Designing an antibody against the PhiH1 repressor-like protein

The target is the PhiH1 repressor-like protein, or possibly one domain of it: MRKPGDWMQNPTDERILEVLNTGLELGPSTIARNIDRHRTGVSRRLSVLTDYGLAKQVDDGYYAITDLGEQYLEGELDASELDESANGH

The starting design is an antibody Fv, with a heavy and a light chain: VH: EVQLVESGGGLVQPGGSLRLSCAASGFTFNDYTMHWVRQAPGKGLEWVGWIFARVNFRDYADSVKGRFTISADTSKNTAYLQMNSLRAEDTAVYYCARSHRGFNYWGQGTLVTVSS VL: DIQMTQSPSSLSASVGDRVTITCRASQDVRYFLAWYQQKPGKAPKLLIYSASNLQSGVPSRFSGSGSGTDFTLTISSLQPEDFATYYCQQRRKRLWTFGQGTKVEIK

The two are predicted to dock like this:
Amino acid sequence: MRKPGDWMQNPTDERILEVLNTGLELGPSTIARNIDRHRTGVSRRLSVLTDYGLAKQVDDGYYAITDLGEQYLEGELDASELDESANGH
Amino acid sequence: EVQLVESGGGLVQPGGSLRLSCAASGFTFNDYTMHWVRQAPGKGLEWVGWIFARVNFRDYADSVKGRFTISADTSKNTAYLQMNSLRAEDTAVYYCARSHRGFNYWGQGTLVTVSS
Amino acid sequence: DIQMTQSPSSLSASVGDRVTITCRASQDVRYFLAWYQQKPGKAPKLLIYSASNLQSGVPSRFSGSGSGTDFTLTISSLQPEDFATYYCQQRRKRLWTFGQGTKVEIK
Repeated sequence: MRKPGDWMQNPTDERILEVLNTGLELGPSTIARNIDRHRTGVSRRLSVLTDYGLAKQVDDGYYAITDLGEQYLEGELDASELDESANGH
Repeated sequence: EVQLVESGGGLVQPGGSLRLSCAASGFTFNDYTMHWVRQAPGKGLEWVGWIFARVNFRDYADSVKGRFTISADTSKNTAYLQMNSLRAEDTAVYYCARSHRGFNYWGQGTLVTVSS
Repeated sequence: DIQMTQSPSSLSASVGDRVTITCRASQDVRYFLAWYQQKPGKAPKLLIYSASNLQSGVPSRFSGSGSGTDFTLTISSLQPEDFATYYCQQRRKRLWTFGQGTKVEIK
């Protein structure tokens, strides 16, 4: 059972992570199309997911899932225990 | 070019302490999960613990929990493994590894020998 | 904990042989399985991730297959530089358990 944090906005955040869990590095437009969401909203959630360490930016405009994100999807991580990135706002 | 360099290994008596370092270069340390993996002489690989410094997350194998602490100094792009209350069974080569779809980069390892 | 059991523990083969190493998980790990090669005195090197995906820079003679609990690493034509120990690793559960290793010796 997944253990989301209060900072998450599900189902959108989980759908983003699930698309990235295919192993592809994807941009917000491609992700948005695949989860039936607006690109702008997906871009904002990718930034938040990156700040909490479930996703990472691998090139300008491209994202991948992290090991932490994979553990979340498998129910091995309590996302409520994550801190926002030390350098992020 | 991605590089990981472990240091700080050596000979220590049971009950002693030792701190290992993993200096990273060629990538931003905060963007990756960093793992410690050990290998006792003539034995297989054993995961020890990990840190994701960006979000201050750490976890440990049960065999070392309470004795080992992983930390990071992001300004030095370096992770640390603080080993306390060392036992003979902690004798191993200790590797640090960066993870992205598996442990895709490894350091050369540093040997820790716990012996009286 | 998920235990990973490799077979065989060691094998001897000739250059050009097809080599097959198996890995069995004690629980379903889906496709979260990696294979590593380790030469004496060196750190491990990632060969295969997600059960079947070849890591960049790894020769195409290496391949991985399987899902769930049963996995196979295959070397289609063994080369002298493939003399090493091979490890599987499950990556579904947090301990990231390794198999005990398979030593491949060249006759």

Residues are numbered sequentially along each chain. The site on the target includes a helix carrying Asp67, Leu68, Glu70, Gln71 and Glu74, strand residues such as Lys56, and the loops nearby. All structures and binding effects here are computed, however plausible, and none has been measured. Each trial is compared with the current lead, at first the starting design.

What does heavy Phe52Arg + light Arg92Glu do? The phenylalanine rests on target Gly53, Thr66 and Leu68, and the arginine forms a salt bridge with target Glu74. Predicted binding is greatly reduced, and no reliable pose emerges. Charge on a largely nonpolar patch could be responsible, as could an acid facing an acid.

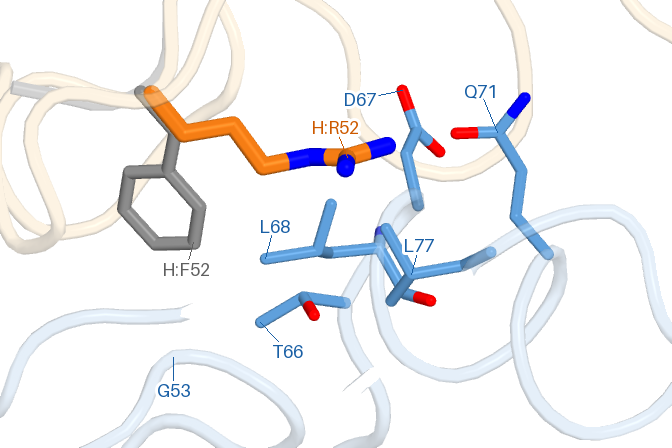
Heavy Phe52Arg overlaid on the earlier pose near target Gly53, Thr66 and Leu68, with the old side chain gray, the new one orange and target residues blue. The close-ups each come from a single predicted structure, whose polar contacts are dashed; the text goes by what most predictions agree on, which may be fewer bonds.

How does heavy Ser99Asn fare, where the CDR-H3 serine hydrogen-bonds to target Asp67? It is a far poorer predicted binder, with an uncertain pose. Asparagine can also donate hydrogen bonds, so its extra size may be the problem.

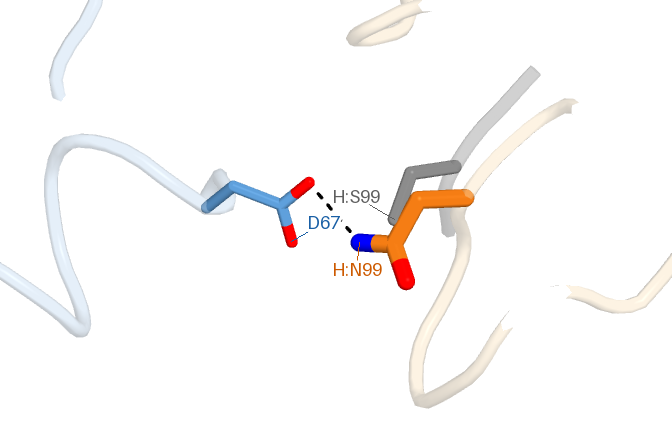
Heavy Ser99Asn beside target Asp67.

What follows from light Arg92Tyr, which replaces a CDR-L3 arginine lying against target Glu74 and paired with its charge? The mutation is expected to reduce affinity. The model cannot place this variant reliably, but tyrosine cannot form a salt bridge, which suggests that positive charge matters here.

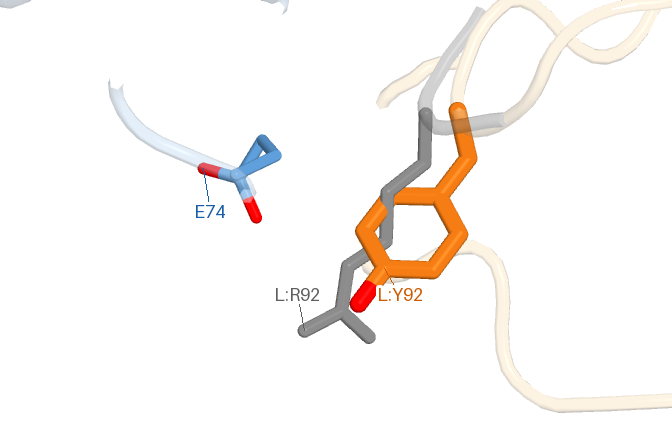
Light Arg92Tyr beside target Glu74.

What about heavy Thr33Ile + heavy Arg54Asn? The CDR-H1 threonine touches and hydrogen-bonds to target Asp67, while the CDR-H2 arginine leans on target Ser85. Predicted binding is sharply reduced, with no dependable pose. A nonpolar group may sit badly against the aspartate, though neither mutation is tested alone.

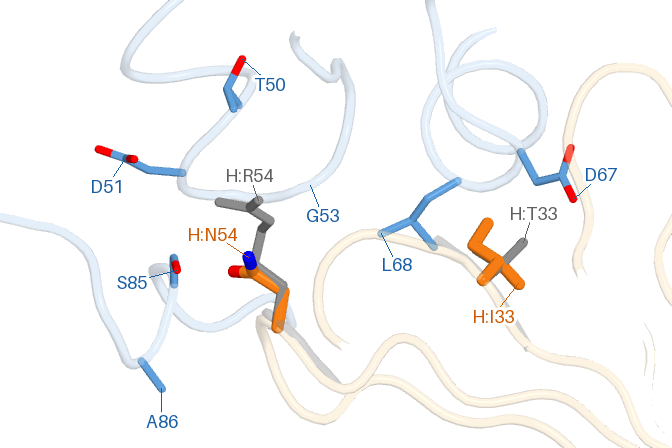
Heavy Thr33Ile + heavy Arg54Asn overlaid on the earlier pose near target Asp67 and Ser85.

How does light Tyr31Asp affect a CDR-L1 position that only grazes target Asn21? Predicted binding is essentially unchanged, and the mutation is not kept. The aspartate finds no steady partner, so the ring probably contributes little.

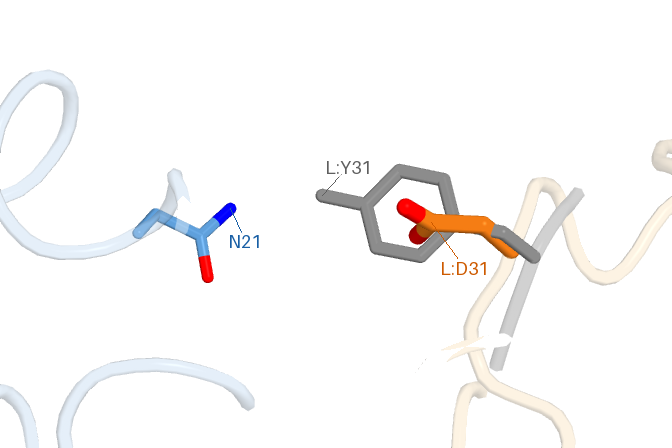
Light Tyr31Asp near target Asn21.

What happens with light Arg30Phe, which removes a CDR-L1 salt bridge to target Glu74? Expected affinity stays about the same, and the current lead stands. Phenylalanine makes no lasting contact. This bridge seems dispensable, perhaps because light Arg92 also pairs with that glutamate.

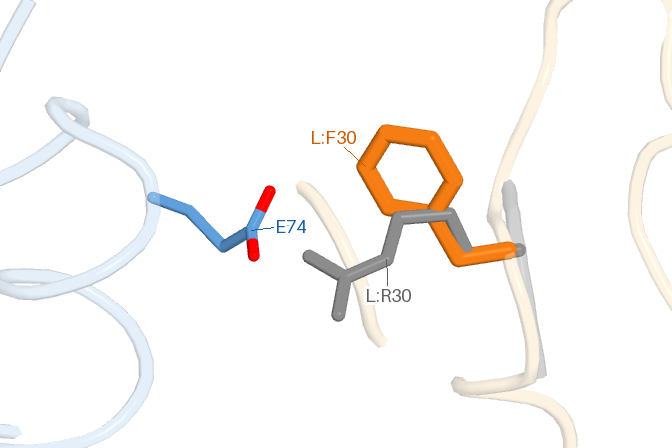
Light Arg30Phe near target Glu74.

How does CDR-L3 respond to light Arg91Phe + light Arg94Phe? The first arginine forms salt bridges with target Asp67 and Glu70, and the second brushes target Gln71 and Glu76. The result is a much poorer predicted binder with no trustworthy pose. Losing two positive charges beside an acidic surface is a plausible cause.

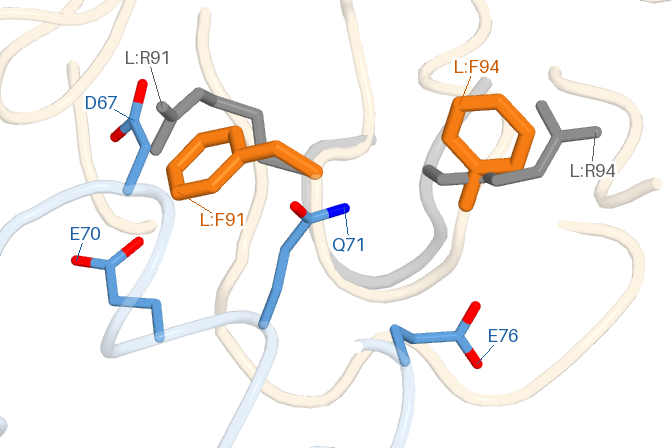
Light Arg91Phe + light Arg94Phe overlaid on the earlier pose near target Asp67, Glu70, Gln71 and Glu76.

What is the effect of heavy Asp31Leu, at a CDR-H1 residue in slight contact with target Lys56? It is expected to reduce affinity greatly, and the pose becomes uncertain. Attraction to the lysine may matter, but so faint a contact does not explain the size of the loss.

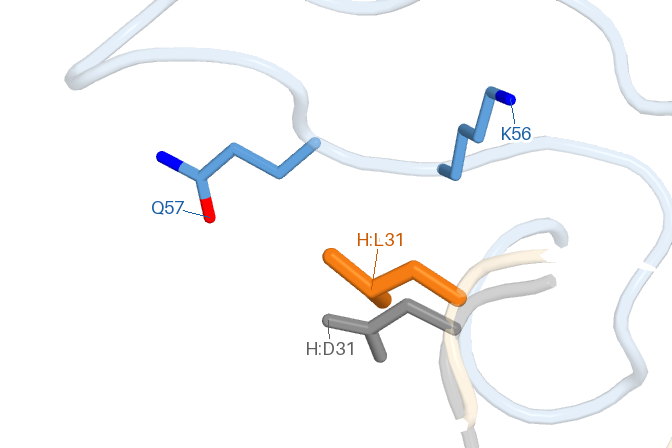
Heavy Asp31Leu near target Lys56 and Gln57.

What comes of heavy Ser99Tyr + light Tyr31Arg, replacing the hydrogen bond to target Asp67 and the glancing contact with target Asn21? Predicted binding is heavily reduced, without a reliable pose. Crowding at heavy position 99 would fit the asparagine result, although the light mutation may contribute.

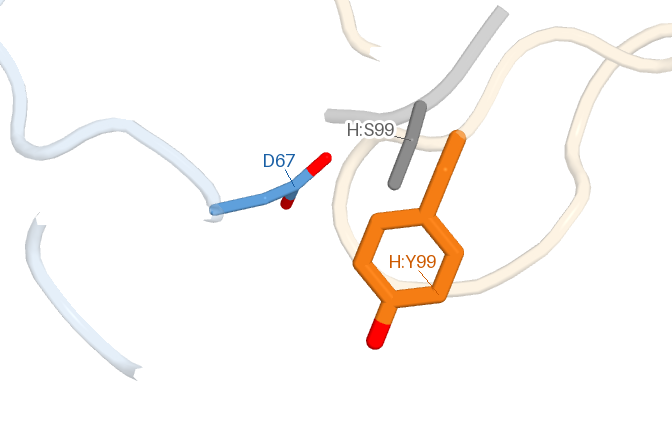
Heavy Ser99Tyr beside target Asp67.

How does heavy Trp50His + light Lys93Tyr compare? The tryptophan covers target Leu68 and Gln71, and the lysine forms a salt bridge with target Glu76. This is a far poorer predicted binder, which the model cannot place with confidence. The smaller ring, the lost charge or both could account for it.

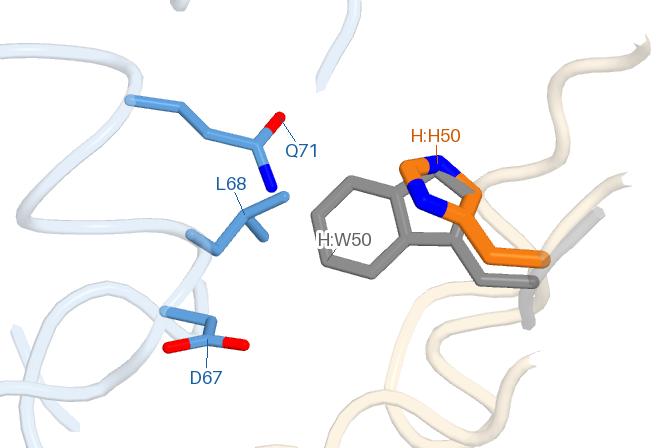
Heavy Trp50His near target Asp67, Leu68 and Gln71.

What does heavy Tyr32Ser + light Arg91Phe give? The tyrosine skims target Lys56, and the arginine pairs with target Asp67 and Glu70. Predicted binding is about unchanged, so neither is adopted. Serine has no steady contact and phenylalanine only brushes target Gln71, while heavy Asp31 settles against target Lys56. The salt bridges of light Arg91 thus appear expendable in this setting, hinting that the earlier double phenylalanine loss involves light position 94.

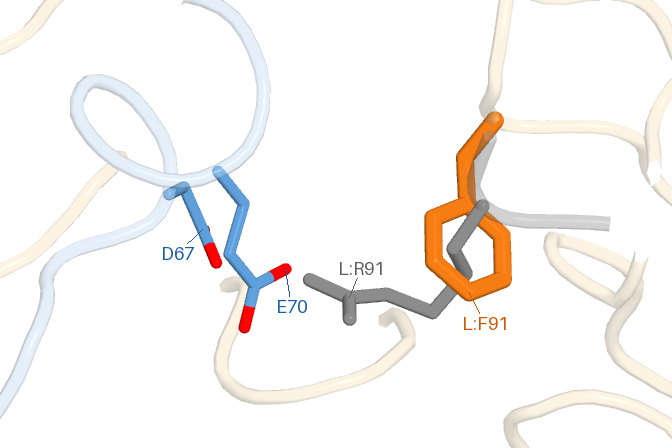
Light Arg91Phe near target Asp67 and Glu70.

How does CDR-H3 take heavy Ser99Arg + heavy Arg101Tyr? The serine hydrogen-bonds to target Asp67, while the arginine bonds to the backbone of target Gly23 and pairs with target Glu25. Expected affinity drops steeply, and no convincing pose is found. Another large residue at heavy position 99 may not fit, even with a complementary charge, and the lost salt bridge could add to the cost.

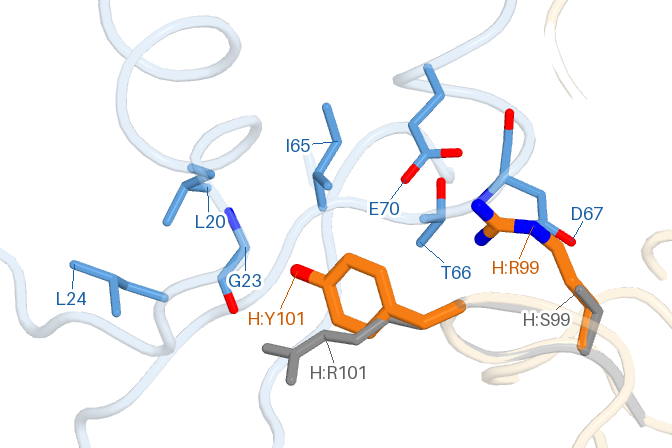
Heavy Ser99Arg + heavy Arg101Tyr overlaid on the earlier pose near target Gly23, Asp67 and Glu70.

What about heavy Asn30Ala + heavy Arg54Gly, where the asparagine has no steady partner and the arginine touches target Ser85? Predicted binding hardly moves, and the current lead stays. Alanine also lacks a partner and glycine just reaches target Ala86, so neither original side chain seems essential.

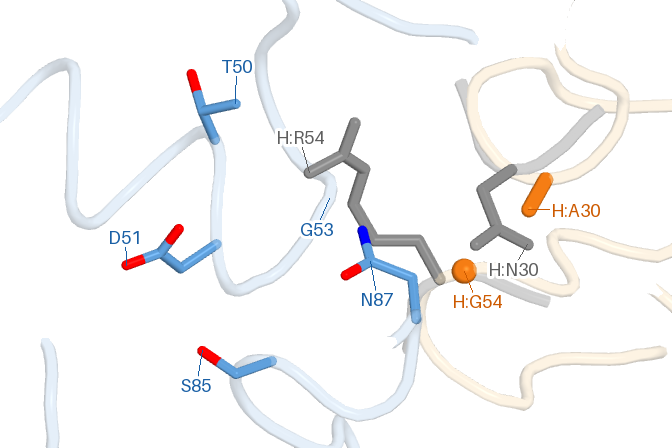
Heavy Asn30Ala + heavy Arg54Gly near target Thr50, Asp51 and Ser85.

What does light Arg30Lys + light Tyr31His do to the residues that pair with target Glu74 and graze target Asn21? Predicted binding is improved, and this becomes the current lead. Lysine keeps the salt bridge and histidine the faint contact, while heavy Val55 and heavy Phe57 lose packing against target Asp83 and Leu82, respectively. The contacts do not explain the gain, and neither mutation can be credited alone.

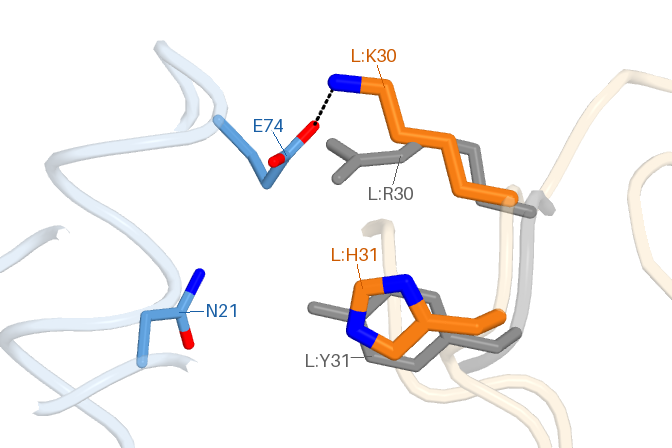
Light Arg30Lys + light Tyr31His near target Glu74 and Asn21.

How does heavy His100Trp fare? In the current lead, this CDR-H3 histidine hydrogen-bonds to target Glu25 and Lys56 and lies against the lysine. The mutation is expected to enhance affinity and is carried forward. Tryptophan gives up those hydrogen bonds but spreads over target Lys56, Val58, Ala64 and Thr66. Its broad ring probably buries nonpolar strand surface that histidine cannot cover.

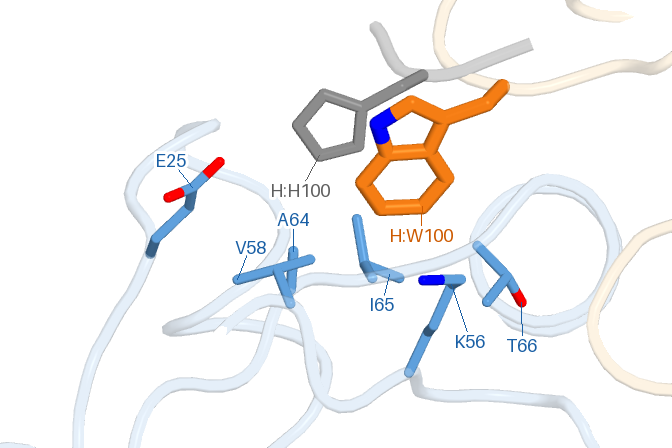
Heavy His100Trp among target Glu25, Lys56, Val58, Ala64 and Thr66.

What follows from light Arg94Ile, at a residue that now makes a backbone hydrogen bond with target Glu76? The variant is a poorer predicted binder and is dropped. Isoleucine only brushes target Gln71 and Glu76, and the bond is gone. As with phenylalanine, a nonpolar side chain may suit this acidic loop less well than arginine.

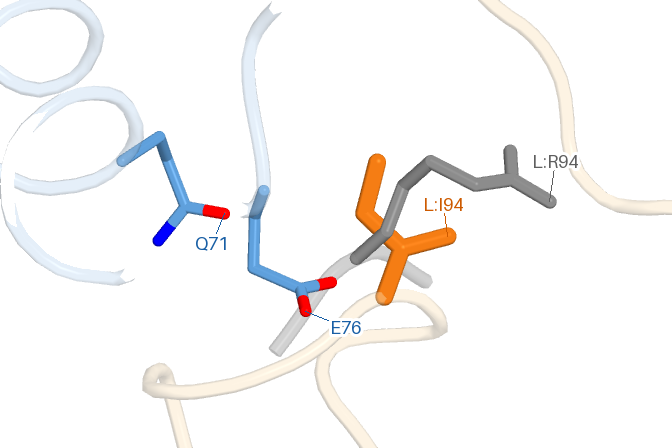
Light Arg94Ile near target Gln71 and Glu76.

What happens with heavy Thr33Leu + heavy Arg54Leu? The threonine hydrogen-bonds to target Asp67, and the arginine now loosely touches target Asp51, Asp83, Glu84 and their neighbors. Predicted binding is reduced, so the pair is discarded. Heavy Leu33 meets target Asp67 without a hydrogen bond, heavy Leu54 rests on target Ser85, and heavy Val55 loses its backbone bond to target Asp83. Nonpolar bulk beside the target's Asp67 is again a suspect, though not isolated.

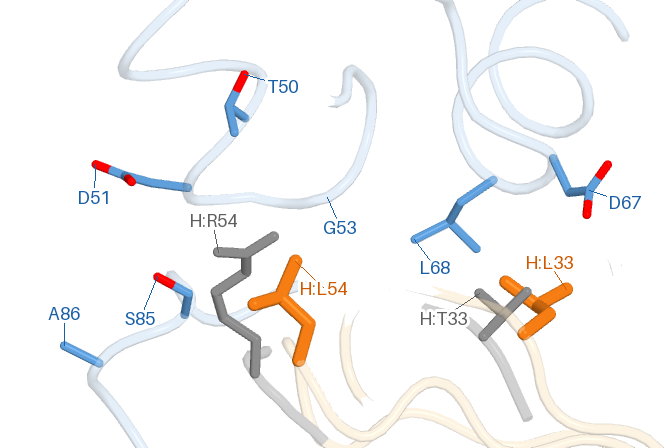
Heavy Thr33Leu + heavy Arg54Leu near target Asp67 and Ser85.

What is the effect of heavy Thr33Asp + heavy Asn104Asp? The threonine hydrogen-bonds to target Asp67, and the CDR-H3 asparagine has no steady target contact. The pair makes a better predicted binder and becomes the current lead. Heavy Asp33 sits against target Asp67, like charges that would normally repel, and heavy Asp104 still has no partner on the target. These contacts do not account for the gain or show which mutation supplies it.

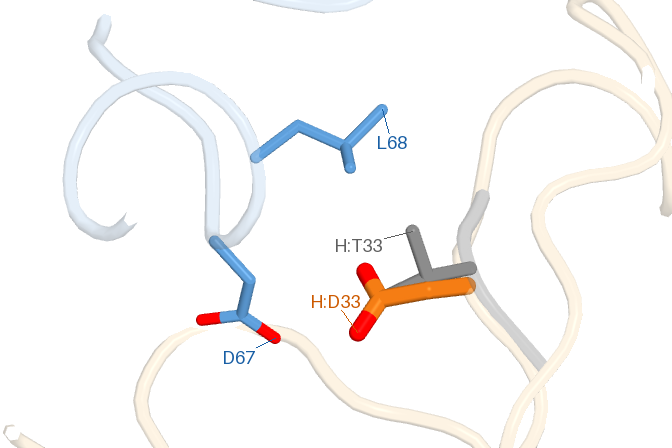
Heavy Thr33Asp near target Asp67 and Leu68.

The best design overall carries light Arg30Lys + light Tyr31His + heavy His100Trp + heavy Thr33Asp + heavy Asn104Asp. It is a far better predicted binder than the start, with a confidently modelled interface.

Its sequence is: VH: EVQLVESGGGLVQPGGSLRLSCAASGFTFNDYDMHWVRQAPGKGLEWVGWIFARVNFRDYADSVKGRFTISADTSKNTAYLQMNSLRAEDTAVYYCARSWRGFDYWGQGTLVTVSS VL: DIQMTQSPSSLSASVGDRVTITCRASQDVKHFLAWYQQKPGKAPKLLIYSASNLQSGVPSRFSGSGSGTDFTLTISSLQPEDFATYYCQQRRKRLWTFGQGTKVEIK

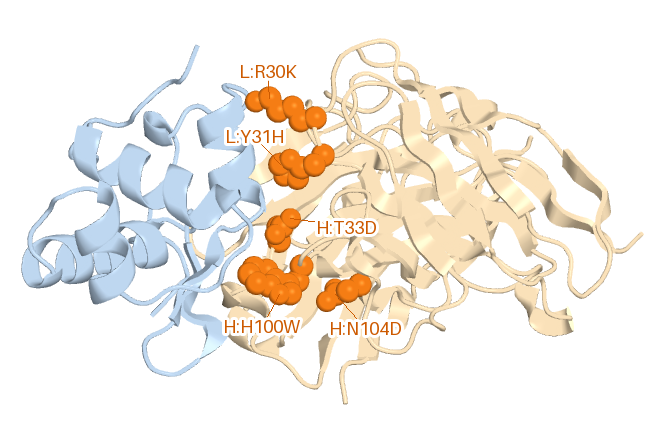
The whole final complex, with the target pale blue, the binder pale orange and side chains that differ from the start as orange spheres.

The predictions favor a binder that covers this target's nonpolar patches with aromatic rings. Tryptophan at heavy position 100, over target Lys56, Val58, Ala64 and Thr66, is the one gain traced to a single mutation. Heavy Trp50, Phe52 and Phe57 surround target Leu68 and look worth keeping, although the first two are changed only in pairs and the third is untested.

Along the acidic edge, the predictions favor positive side chains at light positions 92 to 94, facing target Glu74 and Glu76, with the clearest evidence for light Arg92 and Arg94. Heavy Arg101 likewise pairs with target Glu25. Light positions 30, 31 and 91 and heavy position 54 appear more forgiving.

Beside target Asp67, the predictions favor small polar residues: serine at heavy position 99, and threonine or aspartate at heavy position 33, the latter seen only with heavy Asp104. They argue against enlarging heavy Ser99, against leucine at heavy position 31 and, less certainly, against nonpolar bulk at heavy position 33.